The site on this target asks a binder to do two things at once. Much of it is greasy: an exposed tryptophan and its nonpolar neighbors on a helix, beside a hydrophobic patch formed with adjoining strands. Yet an acidic side chain sits on the same helix and a basic one lies near the strands, so a binder must bury nonpolar surface without leaving charge unanswered. The target is a DUF3293 domain-containing protein from Pinirhizobacter, possibly shown here as a single domain. The binder is a nanobody, which meets the target through its three CDR loops. Structures and binding outcomes alike are computed here; none has been measured.

Target sequence: MALVNAHDTAYRRTDYRVRLPRGGHASIRVDAPLPPELSAVIGEACWAIITGWNPGSVRQSPEVNRAAQRRLLGLLKAASPSVLWPSVGVGNQLWREASLFVVGIDAWRILAIAEACGQHAIVCGKGKARPALAWL

Starting nanobody sequence: EVQLVESGGGLVQTGDSLRLSCAASGSFSDGGLMAWFRQAPGKQRELVARVFPDGSKTYADFAKVRFTISRDTAKQTVYLQMSSLRPEDTAVYYCAVFADFRRYWGQGTQVTVSS

A model of the two together, with the target as the first chain:
Amino acid sequence: MALVNAHDTAYRRTDYRVRLPRGGHASIRVDAPLPPELSAVIGEACWAIITGWNPGSVRQSPEVNRAAQRRLLGLLKAASPSVLWPSVGVGNQLWREASLFVVGIDAWRILAIAEACGQHAIVCGKGKARPALAWL
Amino acid sequence: EVQLVESGGGLVQTGDSLRLSCAASGSFSDGGLMAWFRQAPGKQRELVARVFPDGSKTYADFAKVRFTISRDTAKQTVYLQMSSLRPEDTAVYYCAVFADFRRYWGQGTQVTVSS
């Protein structure tokens, strides 16, 4: 039986606030147009929002999540992205999850990194296309 | 859009070898990650092996010694050479491609290993 995936709804309702280098944030939302600030840095490249938090969608302690995020950061740096900026996913009840906005890594490498971090989905896109949810 | 055509499954005896093939058609811009998965009755689908666009490969622990994945990039075809087959290898084997942030599946090919 195909069940409604509660994680799908949560992803689609989440505001992914990417921290801009000069201050402030720009928001990515699944199926909404990219903000101009992010479209400019993305150009025609692949991009993604990836988290190391809560692998397998199982809540973890803050210390475990910080370690997972450091590991993710290392993996992304090793892939030589053109952009790697902090972001935070903001959900219901001001629930927050740290993430990273990355540009310039091929889709297959992003898949490999996300799977290594135990993640079931990523928010991603290429060029000007609207942000999509990709299940791993 | 990517379509996958699998072949090579069948009924074999313990100790036999079998080569699975999967041809991908359609266009994908970054050369696609290609993989084999399998699903035994009552079990979850599990990775067997992957081959990345740069030619590197990963294998599940059960497959490391007995199975070899390879690809022919010109034909967009992925192969799984299985040797020393055992009854526990009995499963539907699925070809998969990950391209442009999407995963595509073949319909699967049955491999049955009799004792």

Residues are numbered sequentially along each chain as shown, not by an antibody scheme. In the starting model, binder F52 and P53 in CDR2 and D30 in CDR1 pack against target W108. Binder F98 in CDR3 covers A107, W108 and L111, while F101 fills the patch lined by C46, A107, I110, I122 and C124. Binder R50 and R103 form salt bridges with target E115, and S29 H-bonds to K126. This design is the first incumbent.

The first step combines D30->G/R50->G/F101->Y. Applied to this binder, the trio is predicted to yield a much looser binder of the target, and the incumbent stays. In the incumbent, D30 packs on target W108, R50 pairs with E115, and F101 sits in the nonpolar patch. The model settles on no reliable placement for the variant, so its new contacts cannot be read. Both glycines remove a side chain that touches the target, which may account for part of the loss, but the swaps are not separated here.

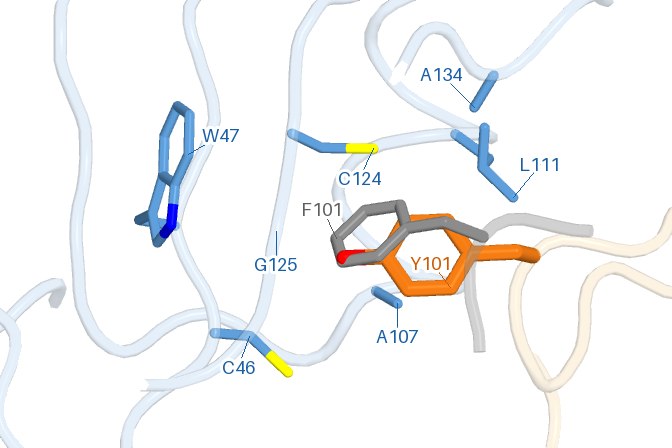
Close-up of F101->Y with target residues including C46, W47, A107 and L111; the old side chain is gray, the new one orange and the target blue. These views use one predicted model apiece and draw its polar contacts as dashes; only those that persist from model to model count as bonds in the text.

The next step is a single swap in CDR2, P53->V. The change seems to hurt predicted binding, and the incumbent is kept. P53 rests on target W108, and the variant gives no dependable pose to show what V53 does instead. One inference is that proline's compact ring suits the tryptophan surface better than valine's branched chain.

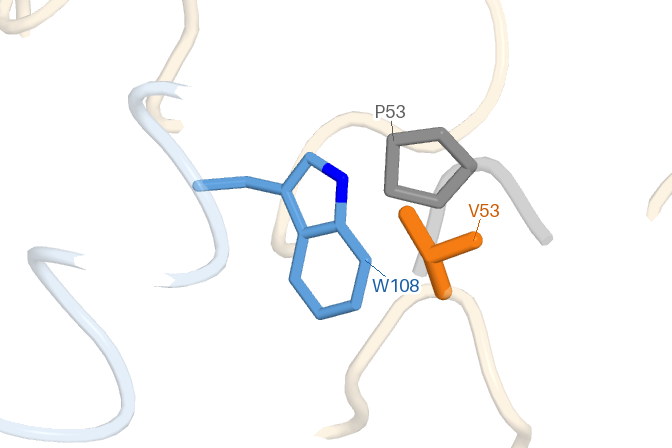
Close-up of P53->V beside target W108.

F52->W/D100->Q/F101->R follows, joining one CDR2 swap to a pair in CDR3. When this set is modeled, the complex with the target is strongly destabilized, so the incumbent stands. F52 packs on target W108, D100 only grazes A107, and F101 occupies the nonpolar patch. Where the replacements go is unclear from the model. Arginine's charge is a plausible liability among C46, I110 and I122, though the companion swaps prevent a firm assignment.

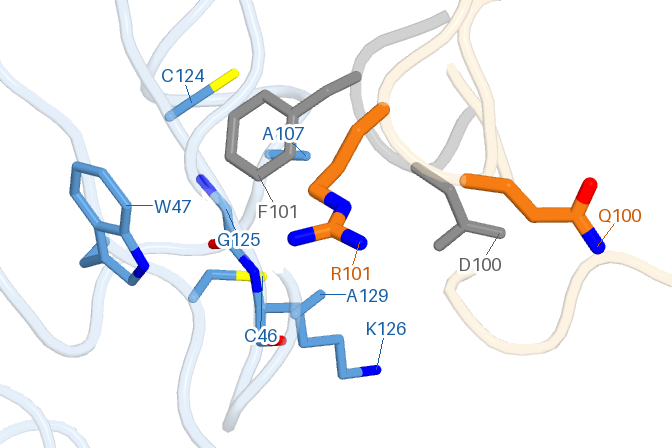
Close-up of F101->R and D100->Q, laid onto the earlier design's pose, with target residues including C46, A107, C124 and K126.

Another step makes L33->S/R50->Y/F98->P, touching all three CDRs. What happens to predicted binding is that it goes down, and the incumbent remains the reference. Here the new contacts are visible, in a shifted pose. L33 lightly meets target W108 and L111, whereas S33 packs on W108 alone; Y50 rests on A112 and gives up the salt bridge of R50 with E115; P98 keeps W108 but loses A107 and L111. Binder F37 now packs on E115, F52 reaches R109 and S56 H-bonds to R109, while the H-bond of S29 to K126 disappears. The lost charge pairing and reduced nonpolar cover may outweigh these gains, but no single swap can be blamed.

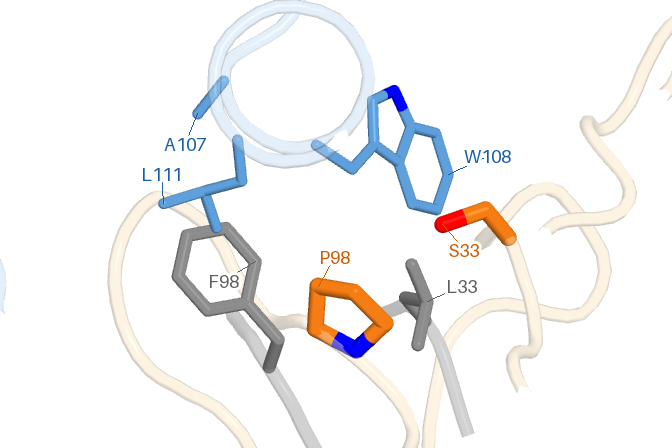
Close-up of F98->P and L33->S with target A107, W108 and L111.

With F52->L/P53->M/R103->E, the incumbent is predicted to remain the better binder of the target by a wide margin. It is therefore retained. F52 and P53 both pack on target W108, and R103 forms a salt bridge with E115. No trustworthy pose emerges for the variant. Replacing R103 with an acid puts like charge where opposite charge had paired, a likely problem, although the CDR2 swaps could contribute too.

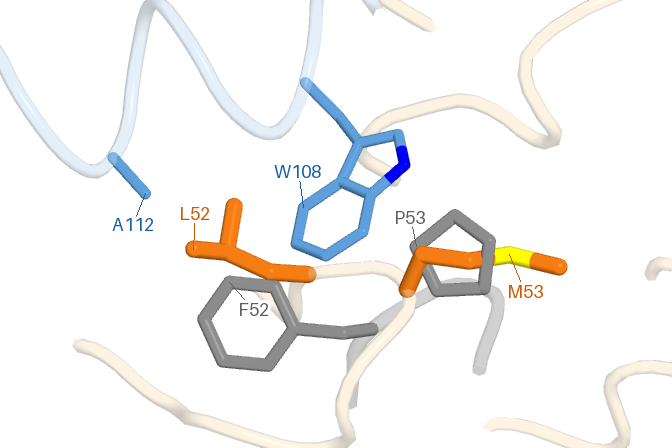
Close-up of F52->L and P53->M with target W108 and A112.

The pair F52->L/F101->E comes next. It is strongly unfavorable for predicted binding, and the incumbent is unchanged. F52 gives an aromatic contact to target W108, and F101 lies against C46, A107, I110, I122 and C124. The model offers no reliable view of L52 or E101. A charged glutamate is poorly matched to that nonpolar lining, which may explain some of the loss; leucine's share is unresolved.

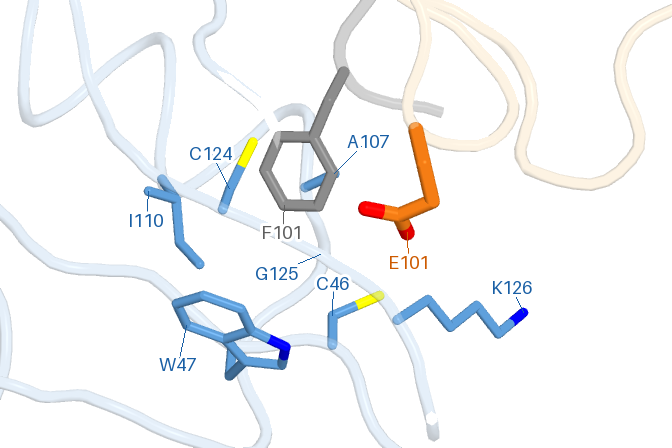
Close-up of F101->E with target residues including C46, A107, I110 and C124.

F98->R is a lone swap in CDR3. Applied to this binder, it is predicted to yield a far tighter binder of the target, and it becomes the new incumbent. F98 covers target A107, W108 and L111; R98 keeps packing on L111 and H-bonds to the backbone of W135. Nearby, R103 also gains an H-bond to the W135 backbone, D100 packs on K126, and F101 adds contact with L111. A likely reason is that arginine's long, polar side chain can satisfy backbone polarity while its carbon chain still covers leucine.

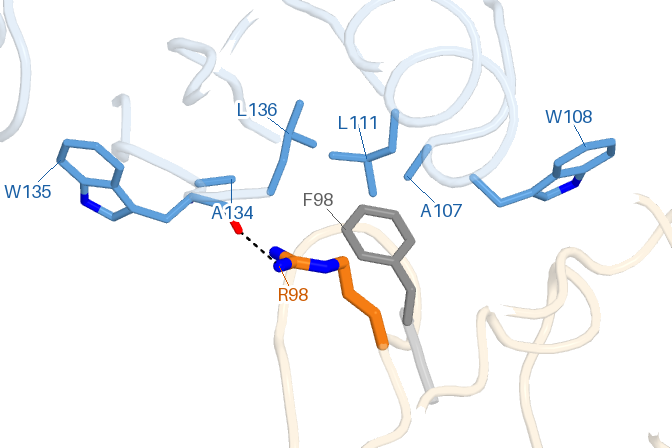
Close-up of F98->R with target residues including A107, W108, L111 and W135.

On that background, L33->I/F52->Y changes CDR1 and CDR2 together. The change seems to help predicted binding, and both swaps are carried forward. L33 packs on target L111, while I33 reaches both W108 and L111. Y52 keeps the contacts of F52 with W108 and A112 and adds an H-bond to E115. D30 gains an H-bond to the backbone of W108, although D100 no longer packs on K126. Tyrosine plausibly helps by keeping an aromatic ring while adding a polar group near the acid, but the credit is shared with I33.

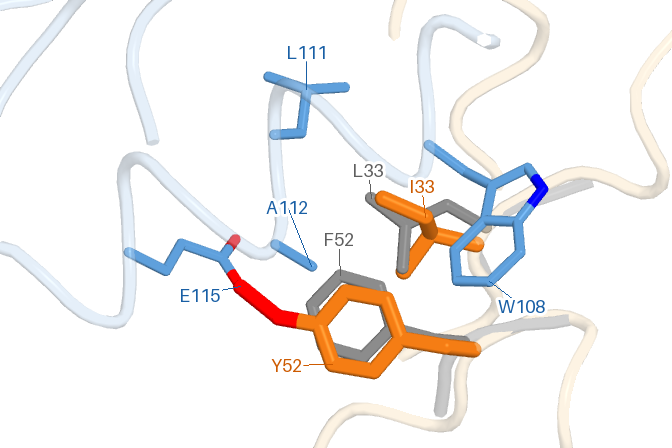
Close-up of F52->Y and L33->I with target W108, L111, A112 and E115.

D30->S/A99->E/D100->G is tried on the improved design. When these swaps are modeled, the complex with the target is predicted to be stabilized, so all three enter the new incumbent. The contacts do not explain why. D30 packs on target D106 and W108 and H-bonds to the W108 backbone, but S30 holds no steady contact. Position 99 has none before or after, and G100 only brushes A107 and L111 where D100 makes a salt bridge with K126. Because the swaps arrive together, which of them helps is unknown.

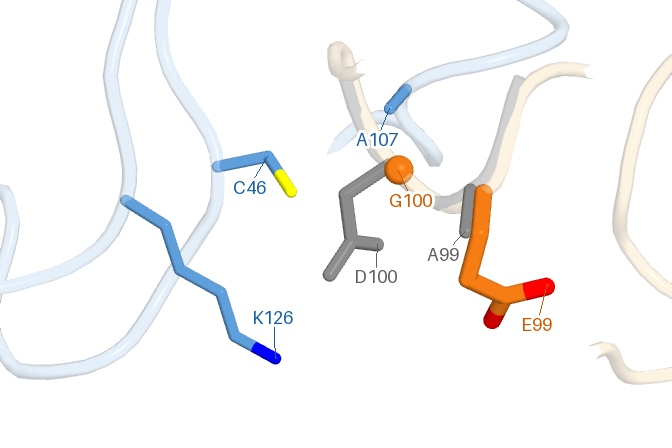
Close-up of D100->G and A99->E with target C46, A107 and K126.

Y52->E/R103->H then alters CDR2 and CDR3. What happens to predicted binding is that it goes down sharply, leaving the incumbent in place. Y52 packs on target W108 and A112 and H-bonds to E115; R103 H-bonds to the backbone of W135 and L136. The variant's placement is too uncertain to read. Glutamate at 52 would bring negative charge toward E115, a probable source of repulsion, but the effect of H103 is not isolated.

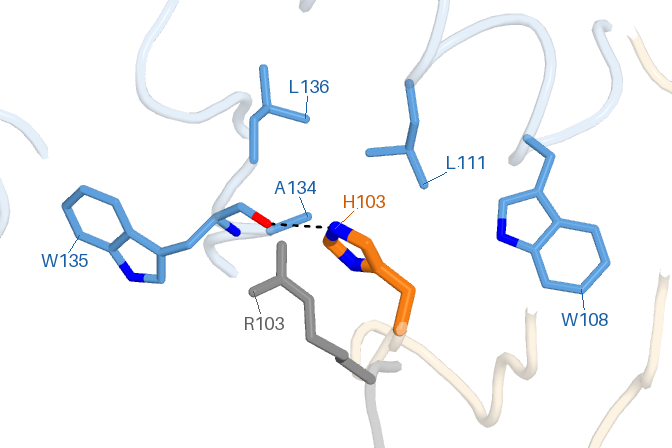
Close-up of R103->H with target residues including L111, W135 and L136.

The following step is I33->E/D54->E. If it goes ahead, the incumbent is predicted to stay the better binder of the target, and so it is kept. I33 packs on target W108 and L111, while E33 makes only slight contact with L111. E54 still packs on W108, as D54 does, but R50 loses its salt bridge with E115. Trading a nonpolar side chain for an acid at 33 is a reasonable explanation, with some doubt because D54 changes too.

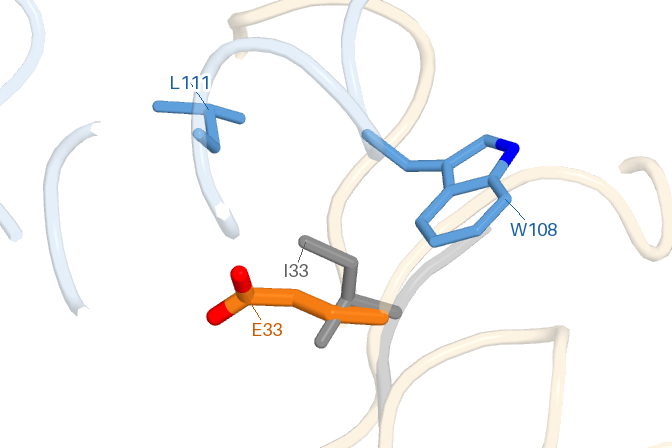
Close-up of I33->E with target W108 and L111.

F101->R now appears alone. It is highly unfavorable for predicted binding, and the incumbent is not replaced. In this design F101 packs on target C46, A107, I110, L111, I122, C124 and G125. No confident position is found for R101. With no companion swap to share the blame, the loss belongs to this substitution, probably because a charged side chain is costly in a largely nonpolar patch.

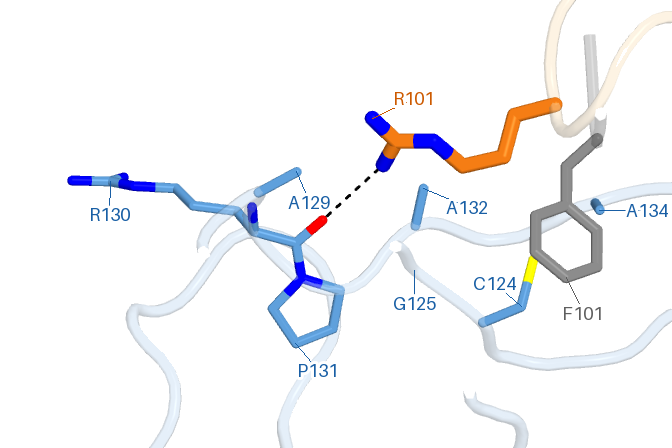
Close-up of F101->R with target residues including C124, G125, R130 and A134.

At the same position, F101->Y, applied to this binder, is predicted to yield a binder of the target about equivalent to the incumbent, which is retained. Y101 keeps the packing on target C46, A107, L111, I122, C124 and G125, loses I110, and gains an H-bond to the backbone of W47. The preserved aromatic ring likely explains the tolerance, with the new H-bond perhaps offsetting the lost contact. On this background, tyrosine alone is not damaging.

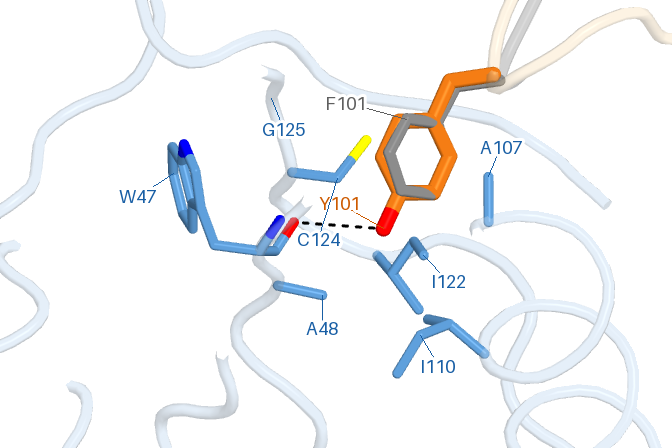
Close-up of F101->Y with target residues including W47, A107, I110 and C124.

I33->K places a base in CDR1. The change seems to hurt predicted binding, and the incumbent holds. K33 forms a salt bridge with target E115 but gives up the packing of I33 on W108 and L111. T58 in CDR2 also loses its H-bond and packing with E115. The new charge pair apparently does not repay the lost nonpolar contact and the disturbed neighbor.

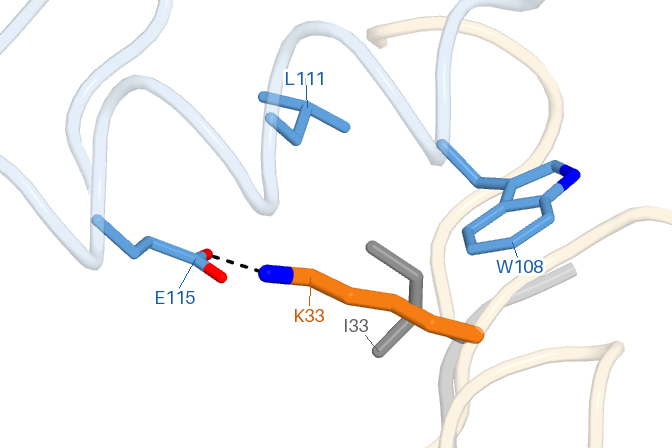
Close-up of I33->K with target W108, L111 and E115.

R50->L/P53->W changes two CDR2 positions. When the pair is modeled, the complex with the target is predicted to be severely destabilized, and the incumbent stays. R50 packs on and forms a salt bridge with target E115, while P53 packs on W108. The variant has no dependable pose. Leucine cannot replace arginine's charge, a likely part of the cost; tryptophan's bulk may add to it, but the two effects remain entangled.

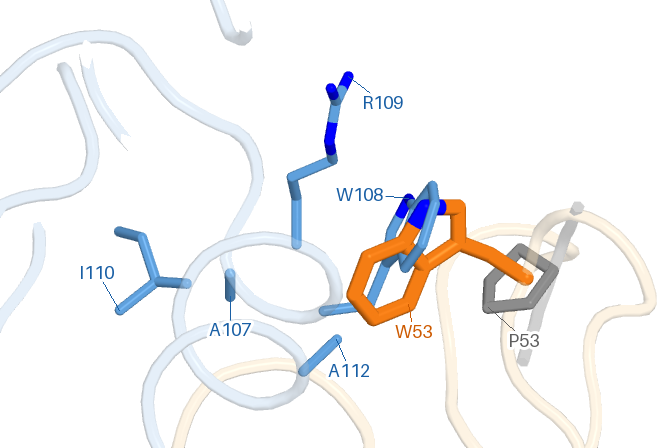
Close-up of P53->W, laid onto the earlier design's pose, with target residues including W108, R109 and A112.

Y52->N/D54->V/F101->Q joins two CDR2 swaps to one in CDR3. What happens to predicted binding is that it falls steeply, so the incumbent is again retained. Y52 contacts target W108, A112 and E115, D54 packs on W108, and F101 fills the nonpolar patch. The replacements cannot be placed with confidence. Losing both aromatic rings is a plausible reason, though the separate contributions are unknown.

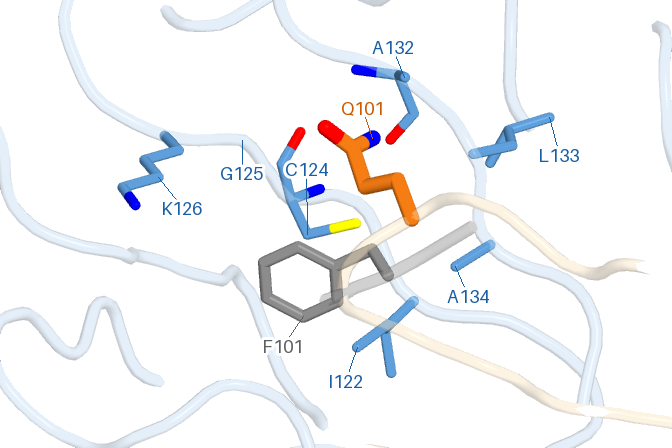
Close-up of F101->Q, laid onto the earlier design's pose, with target residues including I122, C124, G125 and K126.

The overall best is the design carrying F98->R, L33->I/F52->Y and D30->S/A99->E/D100->G. It is predicted to bind far better than the starting nanobody, and its modeled interface is confident.

Final nanobody sequence: EVQLVESGGGLVQTGDSLRLSCAASGSFSSGGIMAWFRQAPGKQRELVARVYPDGSKTYADFAKVRFTISRDTAKQTVYLQMSSLRPEDTAVYYCAVREGFRRYWGQGTQVTVSS

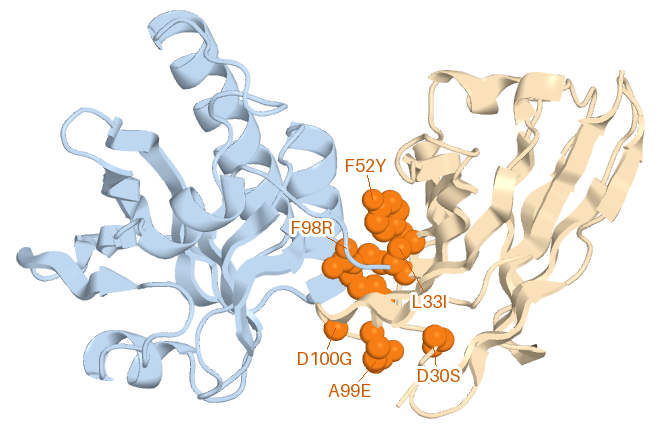
The whole final complex, with the target pale blue, the binder pale orange and the side chains that differ from the start shown as orange spheres.

For this target, the predictions favor an aromatic side chain at binder position 101, set against the patch around C46, A107, I122 and C124. Phenylalanine and tyrosine are about equal there in the final background; arginine alone is very damaging, and glutamate and glutamine appear only in failing combinations. Position 98 favors arginine, which H-bonds to the W135 backbone while packing on L111. Position 33 favors a nonpolar side chain such as isoleucine against W108 and L111: lysine alone is worse, even with a salt bridge to E115.

Around W108 and E115, tyrosine at 52 and proline at 53 look well suited. The evidence for tyrosine comes from a paired change, while valine at 53 is unfavorable on its own. The predictions also favor keeping arginine at 50, where it pairs with E115, and at 103, where it ends up H-bonding to the backbone of W135 and L136, though every replacement at either position came with other swaps. Added acids near E115 are best avoided. Serine at 30, glutamate at 99 and glycine at 100 are worth keeping as a set, without a contact-based reason or a claim for any one of them.